# Reviewing an antibody Fv against a Hymenobacter STAS/SEC14 protein

A lysine on the target lay among a cluster of light-chain aspartates in the starting model. It marked one side of a largely helical site on a STAS/SEC14 domain-containing protein from Hymenobacter.

Target sequence: MLDNPALLILGSTPALSVYYDAENQWLYADWQGAYKAGTAHRSAQLLVQCLQSYPCQKLLNSTLQVTSSWNGKEKWAGETLFPLLASFGIRYIACVYSKQWPARHSLDVAMEYTTQPFIVSFDDLATAYSWLQQTG

Starting Fv: VH: EVQLVESGGGLVQPGGSLRLSCAASGFTFSNNAIHWVRQAPGKGLEWVAKIYPGVGVTYYADSVKGRFTISADTSKNTAYLQMNSLRAEDTAVYYCSRTDLRLVDLALDYWGQGTLVTVSS VL: DIQMTQSPSSLSASVGDRVTITCRASQDDDIVVAWYQQKPGKAPKLLIYSDDTLASGVPSRFSGSRSGTDFTLTISSLQPEDFATYYCQQAWDSPPETFGQGTKVEIK

Modelled complex:
């Protein structure tokens, strides 16, 4: 149940909405749509800005609404984005797979490049949410 | 304010080892990435390695993988480059530089003055 | 890996001239570019980051722009102190953090 009035919207890009979950004290990143050039940099800027304003160790990272492959940004996610988030204190990420198989494959590929932080992937948001509550 | 000071360069024979240091001041190591960039005499800039000191994640150029190790001691605000199995092609001025991760643009905004490594028989 | 191809390799120009240096990325894939100035015997100095943002203390005669995978550094009115070598760098994507080959600018 993510229609939660305790969620504070922190900002958005065309590809990403970021919320602070005050009850769990973590960030919720809700990615959506097909990959478009120029959006990865803007979305990473938003995430780092949110972590500076709302420091936390946990990220609920949903790609459930992503509709395309990441068009080669899988390596970037694993080698740049995730270490960047870890450098700002994220220790645990619960990732939620897309329903679309090209985007599901992209998440798997990104995980192959990732060394930090600790990330587990899930088929649904509720399971990811519960796991993230109990981790740490 | 922000300063990076390299040390440890010198003359070494092929196959030898050398350890470079990069002492940093004026910023917190954990919100930055630290890089080594080298420049052979009369040549352009070549990125060598980087470290995210807060989490210990490292990356290397192919030309140095397996021979060089970047590390950091956050308590001393110092990064290191351990160079083993040195070759004549490693002769260069070695610069330490940083990226401010808060800006998310990974440009190298501060550079040290460099330390010369000469690999010669 | 993204390759950065920089041109020209060198140029000569007079004080007051408009100078343009171009850098081309091998892939059009959400990169941003930084530009550096290096004077003989000195460390490089950041001029421009995020394609077109001037670093602190950099004169306004320097500017950057992009069109697709083409990135341009412009000096609108060349000054004697602008004698230097200029490098572009892809400053966003995955390692390695590649540089262009450099452009040497000589003042007549």
């Amino acid at each position: 149940m993510l229609d939660n009035p305790a969620l504070l919207i922190l900002g958005s890009t065309p590809a990403l909405s970021v919320y602070y979950d005050a009850e769990n004290q973590w960030l919720y990143a809700d990615w959506q749509g097909a990959y478009k050039a120029g959006t990865a940099h803007r979305s990473a800027q938003l995430l780092v800005q949110c972590l500076q304003s709302y420091p936390c160790q946990k990220l609920l990272n949903s790609t459930l609404q992503v509709t395309s492959s990441w068009n080669g940004k899988e390596k970037w996610a694993g080698e740049t984005l995730f270490p960047l988030l870890a450098s700002f204190g994220i220790r645990y990420i619960a990732c939620v797979y897309s329903k679309q198989w090209p985007a599901r494959h992209s998440l798997d590929v990104a995980m192959e490049y990732t060394t930090q932080p600790f990330i587990v992937s899930f088929d649904d948001l509720a399971t990811a949410y519960s796991w993230l509550q109990q981790t740490g | 304010e922000v300063q990076l000071v390299e040390s440890g360069g010198g003359l070494v024979q092929p196959g030898g080892s050398l350890r470079l240091s990069c002492a940093a001041s004026g910023f917190t190591f954990s919100n930055n990435a630290i890089h080594w960039v080298r420049q052979a005499p009369g040549k352009g800039l070549e990125w060598v390695a980087k470290i995210y000191p807060g989490v210990g994640v490292t990356y290397y150029a192919d030309s140095v993988k397996g021979r060089f190790t970047i590390s950091a001691d956050t308590s001393k605000n110092t990064a290191y480059l351990q160079m083993n199995s040195l070759r004549a092609e490693d002769t260069a001025v070695y610069y330490c530089s940083r990226t401010d991760l808060r800006l998310v643009d990974l440009a190298l905004d501060y550079w040290g003055q460099g330390t010369l490594v000469t690999v010669s028989s | 890996d993204i390759q950065m191809t920089q041109s020209p390799s060198s140029l000569s120009a007079s004080v007051g001239d408009r100078v343009t240096i171009t850098c081309r990325a091998s892939q059009d894939d959400d990169i941003v570019v930084a530009w550096y100035q290096q004077k003989p015997g000195k460390a490089p100095k950041l001029l421009i980051y995020s394609d077109d943002t001037l670093a602190s203390g950099v004169p306004s005669r320097f500017s950057g722009s992009r069109s697709g995978t083409d990135f341009t550094l412009t000096i609108s009115s060349l000054q004697p102190e602008d004698f230097a070598t200029y490098y572009c760098q892809q400053a966003w994507d995955s390692p390695p953090e590649t540089f262009g080959q450099g452009t040497k600018v000589e003042i007549k």

All structures and outcomes here were computed, and none was measured. Numbering is sequential along each chain rather than by an antibody scheme. Each candidate was built on, and compared with, the incumbent, meaning the best design so far.

## 1. Heavy-chain V57I and R102P

Val57 in CDR-H2 rested against target Gln116, and Arg102 in CDR-H3 lay across target Gln52 and Phe88. Predicted affinity fell far below the incumbent's.

The pose shifted. Ile57 moved to target Pro83, Pro102 kept Gln52 but lost Phe88, and heavy-chain Tyr52 and Tyr59 lost packing. Proline's short reach and rigid backbone may have upset the loop, though neither substitution was tested alone.

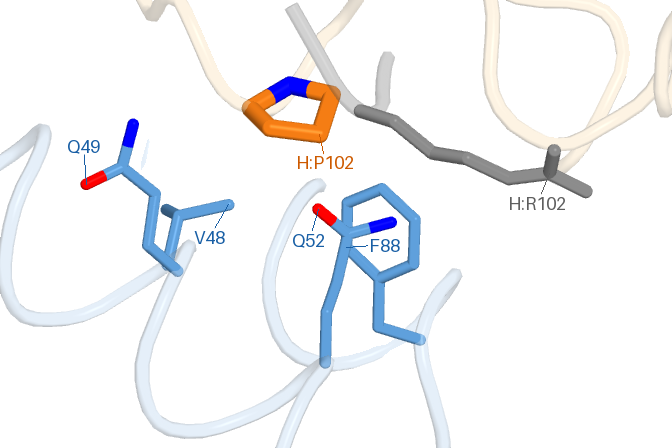
Heavy-chain R102P near target Gln52 and Phe88, with the old side chain gray, the new one orange and target residues blue. These views use one predicted model apiece and draw its polar contacts as dashes; the text goes by what most predictions agree on, which may be fewer bonds.

## 2. Light-chain W92T and P95H

In CDR-L3, Trp92 packed against target His41, Ala44 and Trp76, while Pro95's backbone hydrogen-bonded to target Lys75. The short version was that binding would likely be much worse.

No reliable pose emerged. Threonine could hardly have filled an indole's space, and replacing proline may have loosened the loop.

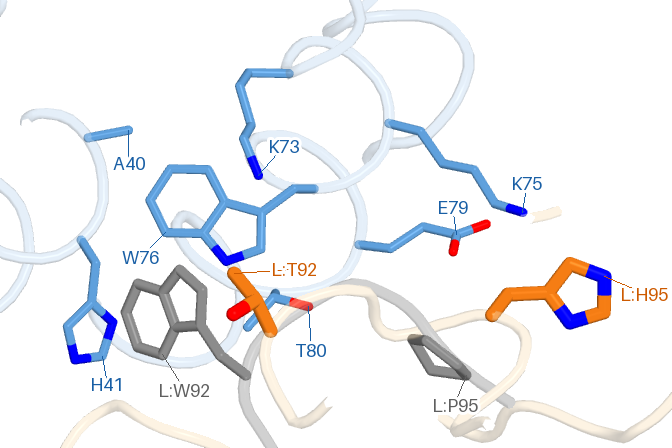
Light-chain W92T and P95H near target His41, Lys75 and Trp76.

## 3. Heavy-chain T99S and A107G, light-chain D30E and V32L

Thr99 and Ala107 in CDR-H3 had no steady partners. In CDR-L1, Val32 touched target His41, while Asp30 hydrogen-bonded to target Tyr35 and the backbone from Gly38 to Ala40, and packed against Lys73. The predicted effect on binding was strongly unfavorable.

The complex could not be modelled confidently. Glutamate's extra carbon may have misplaced the carboxylate within that network, but the other substitutions could also have contributed.

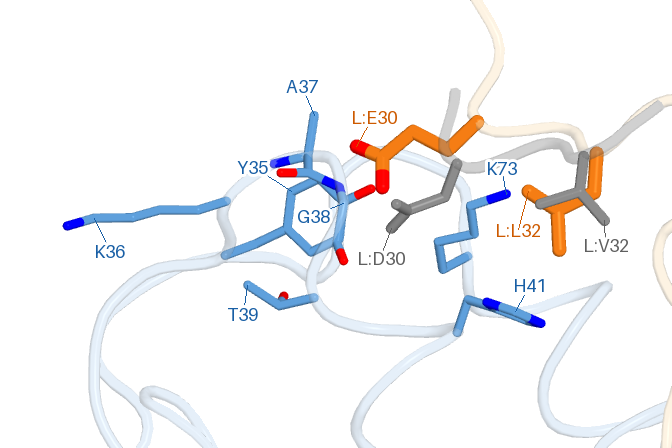
Light-chain D30E and V32L, overlaid on the incumbent's pose, near target Tyr35, Gly38 and His41.

## 4. Heavy-chain L106I and light-chain P95R

Leu106 in CDR-H3 only grazed target Thr80, and Pro95 held its backbone bond to target Lys75. Against the incumbent, the pair sharply lowered predicted affinity.

The pose was again uncertain. Arginine would have removed proline's constraint and brought positive charge near target lysines, a plausible cost that could not be separated from L106I.

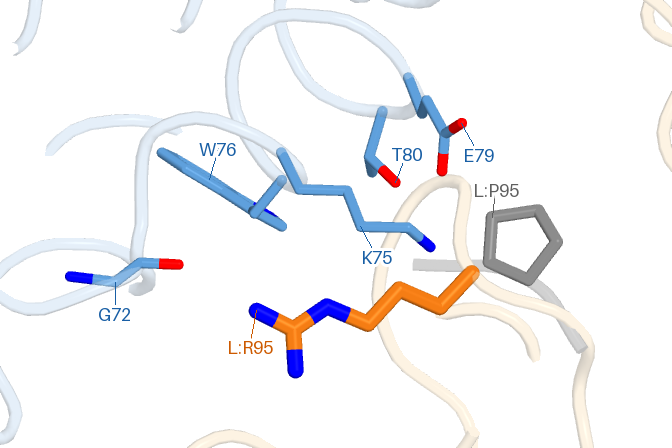
Light-chain P95R, overlaid on the incumbent's pose, near target Lys75 and Glu79.

## 5. Heavy-chain Y59A and light-chain P95K

Tyr59 in CDR-H2 packed against target Glu79 and hydrogen-bonded to its backbone, while Pro95 engaged target Lys75. After these substitutions, modelled binding was reduced.

Neither new residue held a steady contact, which probably explained the decline. The salt bridge to target Lys73 also passed from light-chain Asp93 to Asp29.

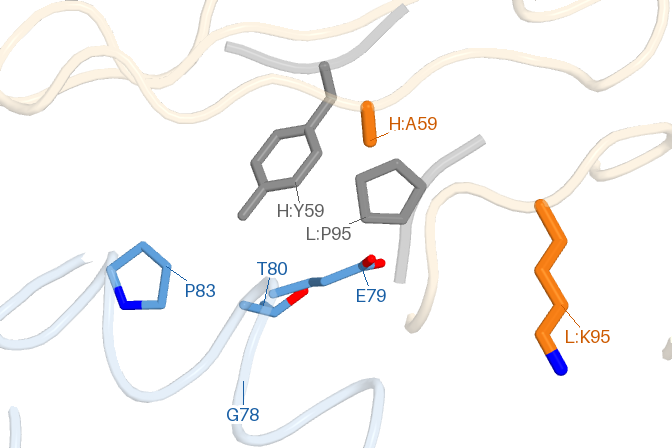
Heavy-chain Y59A and light-chain P95K near target Glu79 and Thr80.

## 6. Heavy-chain Y52L and V104E, light-chain D30I and V32Y

Tyr52 sat on target Pro83, and Val104 on target Ala44, Gln45 and Val48. Asp30 bonded to the region around target Tyr35, and Val32 met target His41. Predicted affinity was greatly diminished.

No trustworthy pose was found. Charge had entered a largely nonpolar patch at Val104, and hydrocarbon had replaced a hydrogen-bond acceptor at Asp30. Either mismatch might have sufficed.

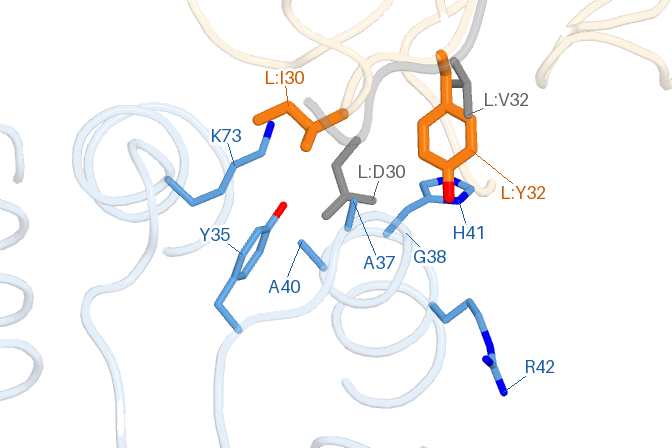
Light-chain D30I and V32Y, overlaid on the incumbent's pose, near target Tyr35 and His41.

## 7. Heavy-chain Y52L and V55L, light-chain W92Y and S94R

Tyr52 and Val55 covered target Pro83 and Ala86. Trp92 lay against target His41, Ala44 and Trp76, while Ser94 touched target Lys75 and bonded to Trp76's backbone. In short, much weaker binding was expected.

Without a dependable pose, the cause stayed open. Tyrosine may have underfilled the tryptophan's space, or arginine may have been too bulky and positive beside target Lys75.

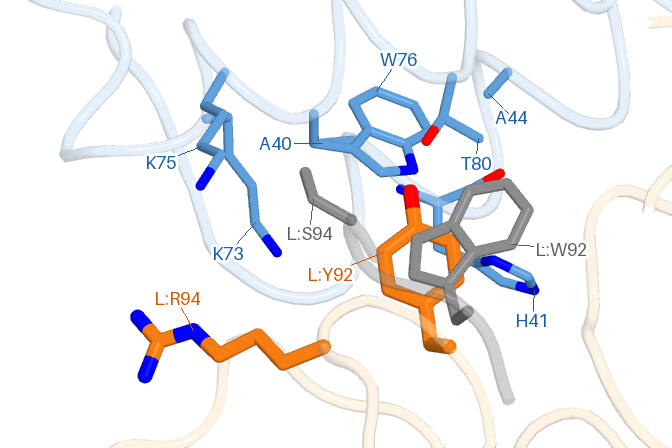
Light-chain W92Y and S94R near target His41, Lys75 and Trp76.

## 8. Heavy-chain Y59H and R102K, light-chain D29E and D30L

Tyr59 engaged target Glu79, and Arg102 spanned target Gln52 and Phe88. Asp29 contacted target Lys73, next to Asp30's hydrogen-bond network. The computed effect on binding was markedly unfavorable.

His59 and Lys102 preserved their predecessors' contacts. Glu29 disengaged, however, and Leu30 merely packed on target Tyr35 and Ala37, suggesting that the damage lay in CDR-L1's lost polar bonds.

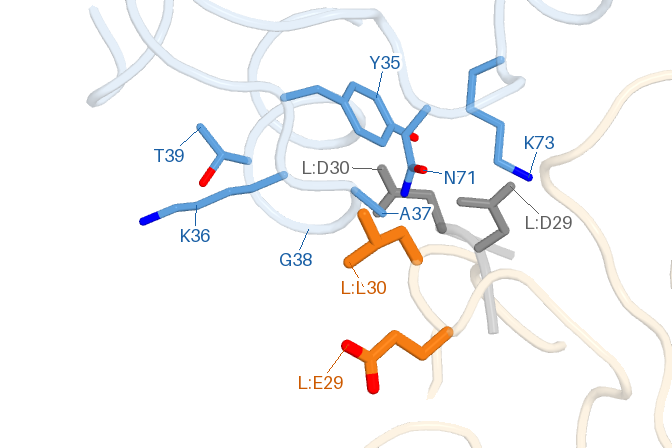
Light-chain D30L and D29E near target Tyr35, Ala37 and Lys73.

## 9. Heavy-chain G54S and light-chain D52T

Neither Gly54 in CDR-H2 nor Asp52 in CDR-L2 had a steady target contact. Together the substitutions raised predicted affinity, and this candidate became the incumbent.

Ser54 only brushed target Ser87, and Thr52 stayed clear. Elsewhere, heavy-chain Asn31 reached target Phe88, heavy-chain Val104 gained a backbone bond to target His41, and light-chain Trp92 met target Leu84. The benefit was probably indirect.

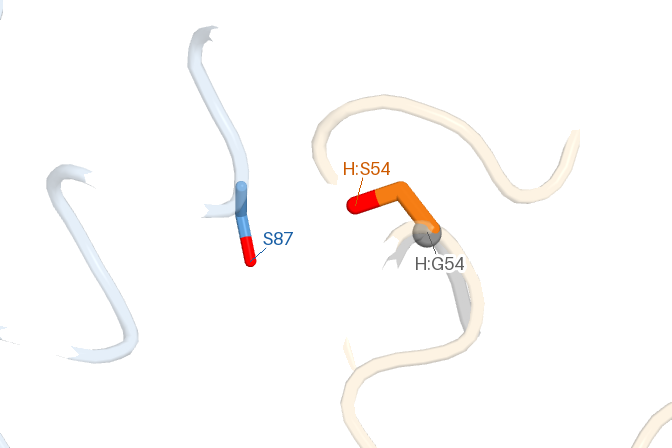
Heavy-chain G54S beside target Ser87.

## 10. Heavy-chain Y59L and light-chain D29T

Tyr59 packed on and bonded to target Glu79, while Asp29 leaned on target Lys73. Modelled binding was essentially unaltered, so the incumbent stayed.

Leu59 kept the packing without the hydrogen bond, and Thr29 skimmed target Tyr35 and Lys73. Set beside the earlier alanine, this suggested that bulk mattered more than the hydroxyl at heavy-chain position 59.

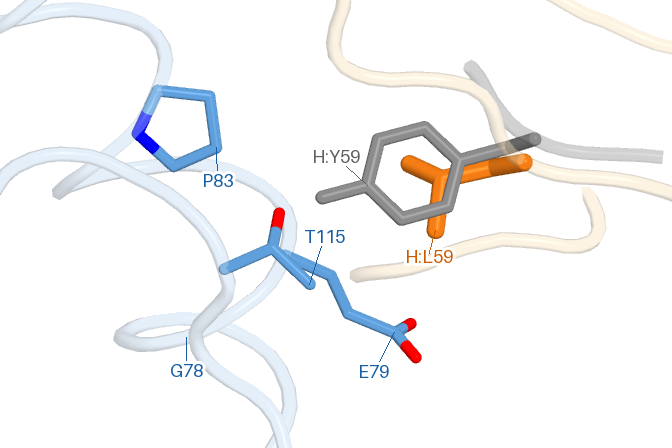
Heavy-chain Y59L near target Glu79 and Pro83.

## 11. Heavy-chain R102G and light-chain D93G

Arg102 covered target Gln52 and Phe88. Asp93 formed a salt bridge with target Lys73 and a backbone bond to target Thr80. Predicted affinity dropped below the incumbent's.

Both glycines made only faint contact, and heavy-chain Asn31 left target Phe88. Lost packing, lost charge pairing and added flexibility could each have contributed.

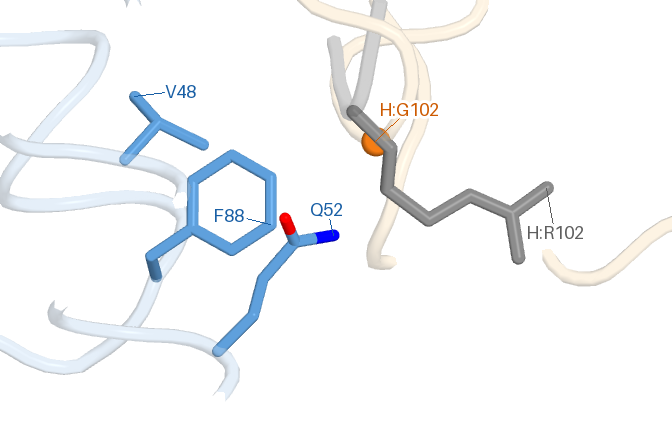
Heavy-chain R102G near target Gln52 and Phe88.

## 12. Heavy-chain D105E and light-chain D93G

Asp105 in CDR-H3 barely reached target His41, while Asp93 paired with target Lys73. The forecast, in brief, was worse binding.

Glu105 remained marginal, and the salt bridge disappeared again. Because D93G recurred in successive declines, it was the likelier cause.

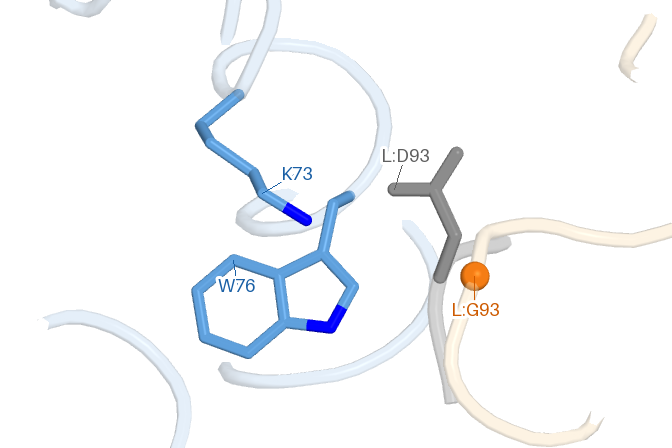
Light-chain D93G near target Lys73 and Trp76.

## 13. Heavy-chain Y52F and V57I

Tyr52 packed on target Pro83, and Val57 by now touched both Pro83 and Gln116. The predicted effect on binding was favorable, and both substitutions were carried forward.

The new residues kept those partners, and heavy-chain Val55 gained a backbone bond to target Gln116, although heavy-chain Val104 lost its bond to His41. A more hydrophobic covering may have suited the proline ring. V57I's success here also pointed toward R102P as the problem in candidate 1.

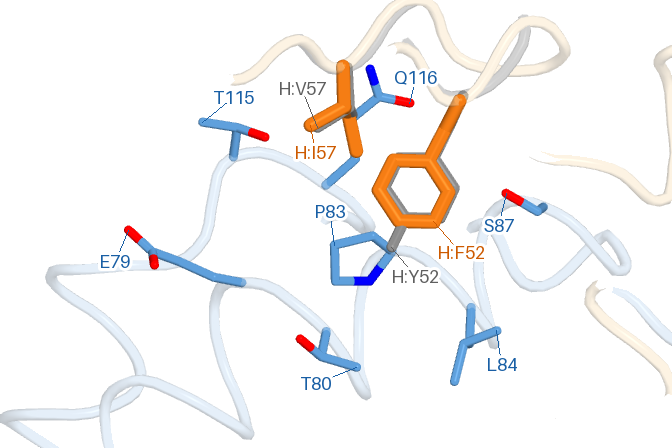
Heavy-chain Y52F and V57I around target Pro83 and Gln116.

## 14. Heavy-chain L103N and D105E, light-chain V32L and E97Y

Leu103 grazed target Gln45. Asp105 brushed target His41, on which Val32 packed, and Glu97 in CDR-L3 had no steady partner. Measured against the incumbent's prediction, expected affinity rose, and the whole set was kept.

Glu105 now packed on and hydrogen-bonded to target His41, and Leu32 kept its contact there. Asn103 and Tyr97 remained peripheral, while light-chain Asp30 lost some contacts. Longer side chains may have enclosed the histidine better, but D105E had made no such bond in candidate 12, so context probably mattered.

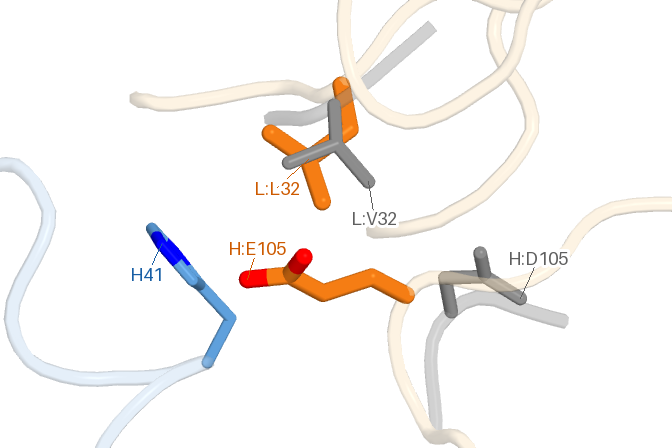
Heavy-chain D105E and light-chain V32L beside target His41.

## The resulting design

Candidate 14 was the best overall, with a confidently modelled interface and predicted binding far better than the start's. It carried heavy-chain Y52F, G54S, V57I, L103N and D105E, with light-chain V32L, D52T and E97Y.

Final Fv: VH: EVQLVESGGGLVQPGGSLRLSCAASGFTFSNNAIHWVRQAPGKGLEWVAKIFPSVGITYYADSVKGRFTISADTSKNTAYLQMNSLRAEDTAVYYCSRTDLRNVELALDYWGQGTLVTVSS VL: DIQMTQSPSSLSASVGDRVTITCRASQDDDILVAWYQQKPGKAPKLLIYSDTTLASGVPSRFSGSRSGTDFTLTISSLQPEDFATYYCQQAWDSPPYTFGQGTKVEIK

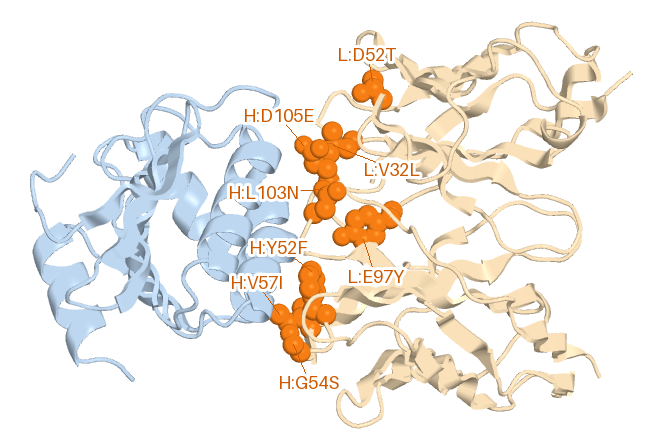
The final complex, with the target pale blue, the binder pale orange and side chains that differ from the start as orange spheres.

## What the target wanted

Around target Tyr35, Gly38 and Lys73, the predictions favored short acidic side chains at light-chain Asp30 and Asp93. Along target Lys75 and Trp76, they favored retaining light-chain Trp92, Ser94 and Pro95. Target His41 appeared to suit light-chain Leu32 for packing and heavy-chain Glu105 for hydrogen bonding.

The remaining surface mostly favored nonpolar contact from the heavy chain: Phe52 and Ile57 on target Pro83, Leu101 on target Leu84 and Phe88, and Val104 on target Ala44 and Val48. Heavy-chain position 102 seemed to need a long side chain, and position 59 enough bulk to reach target Glu79.

The predictions argued against replacing light-chain Asp30, Trp92 or Pro95, putting glycine at light-chain 93, shortening heavy-chain Arg102, or charging heavy-chain position 104. Since every substitution had company, these remained inferences from combinations.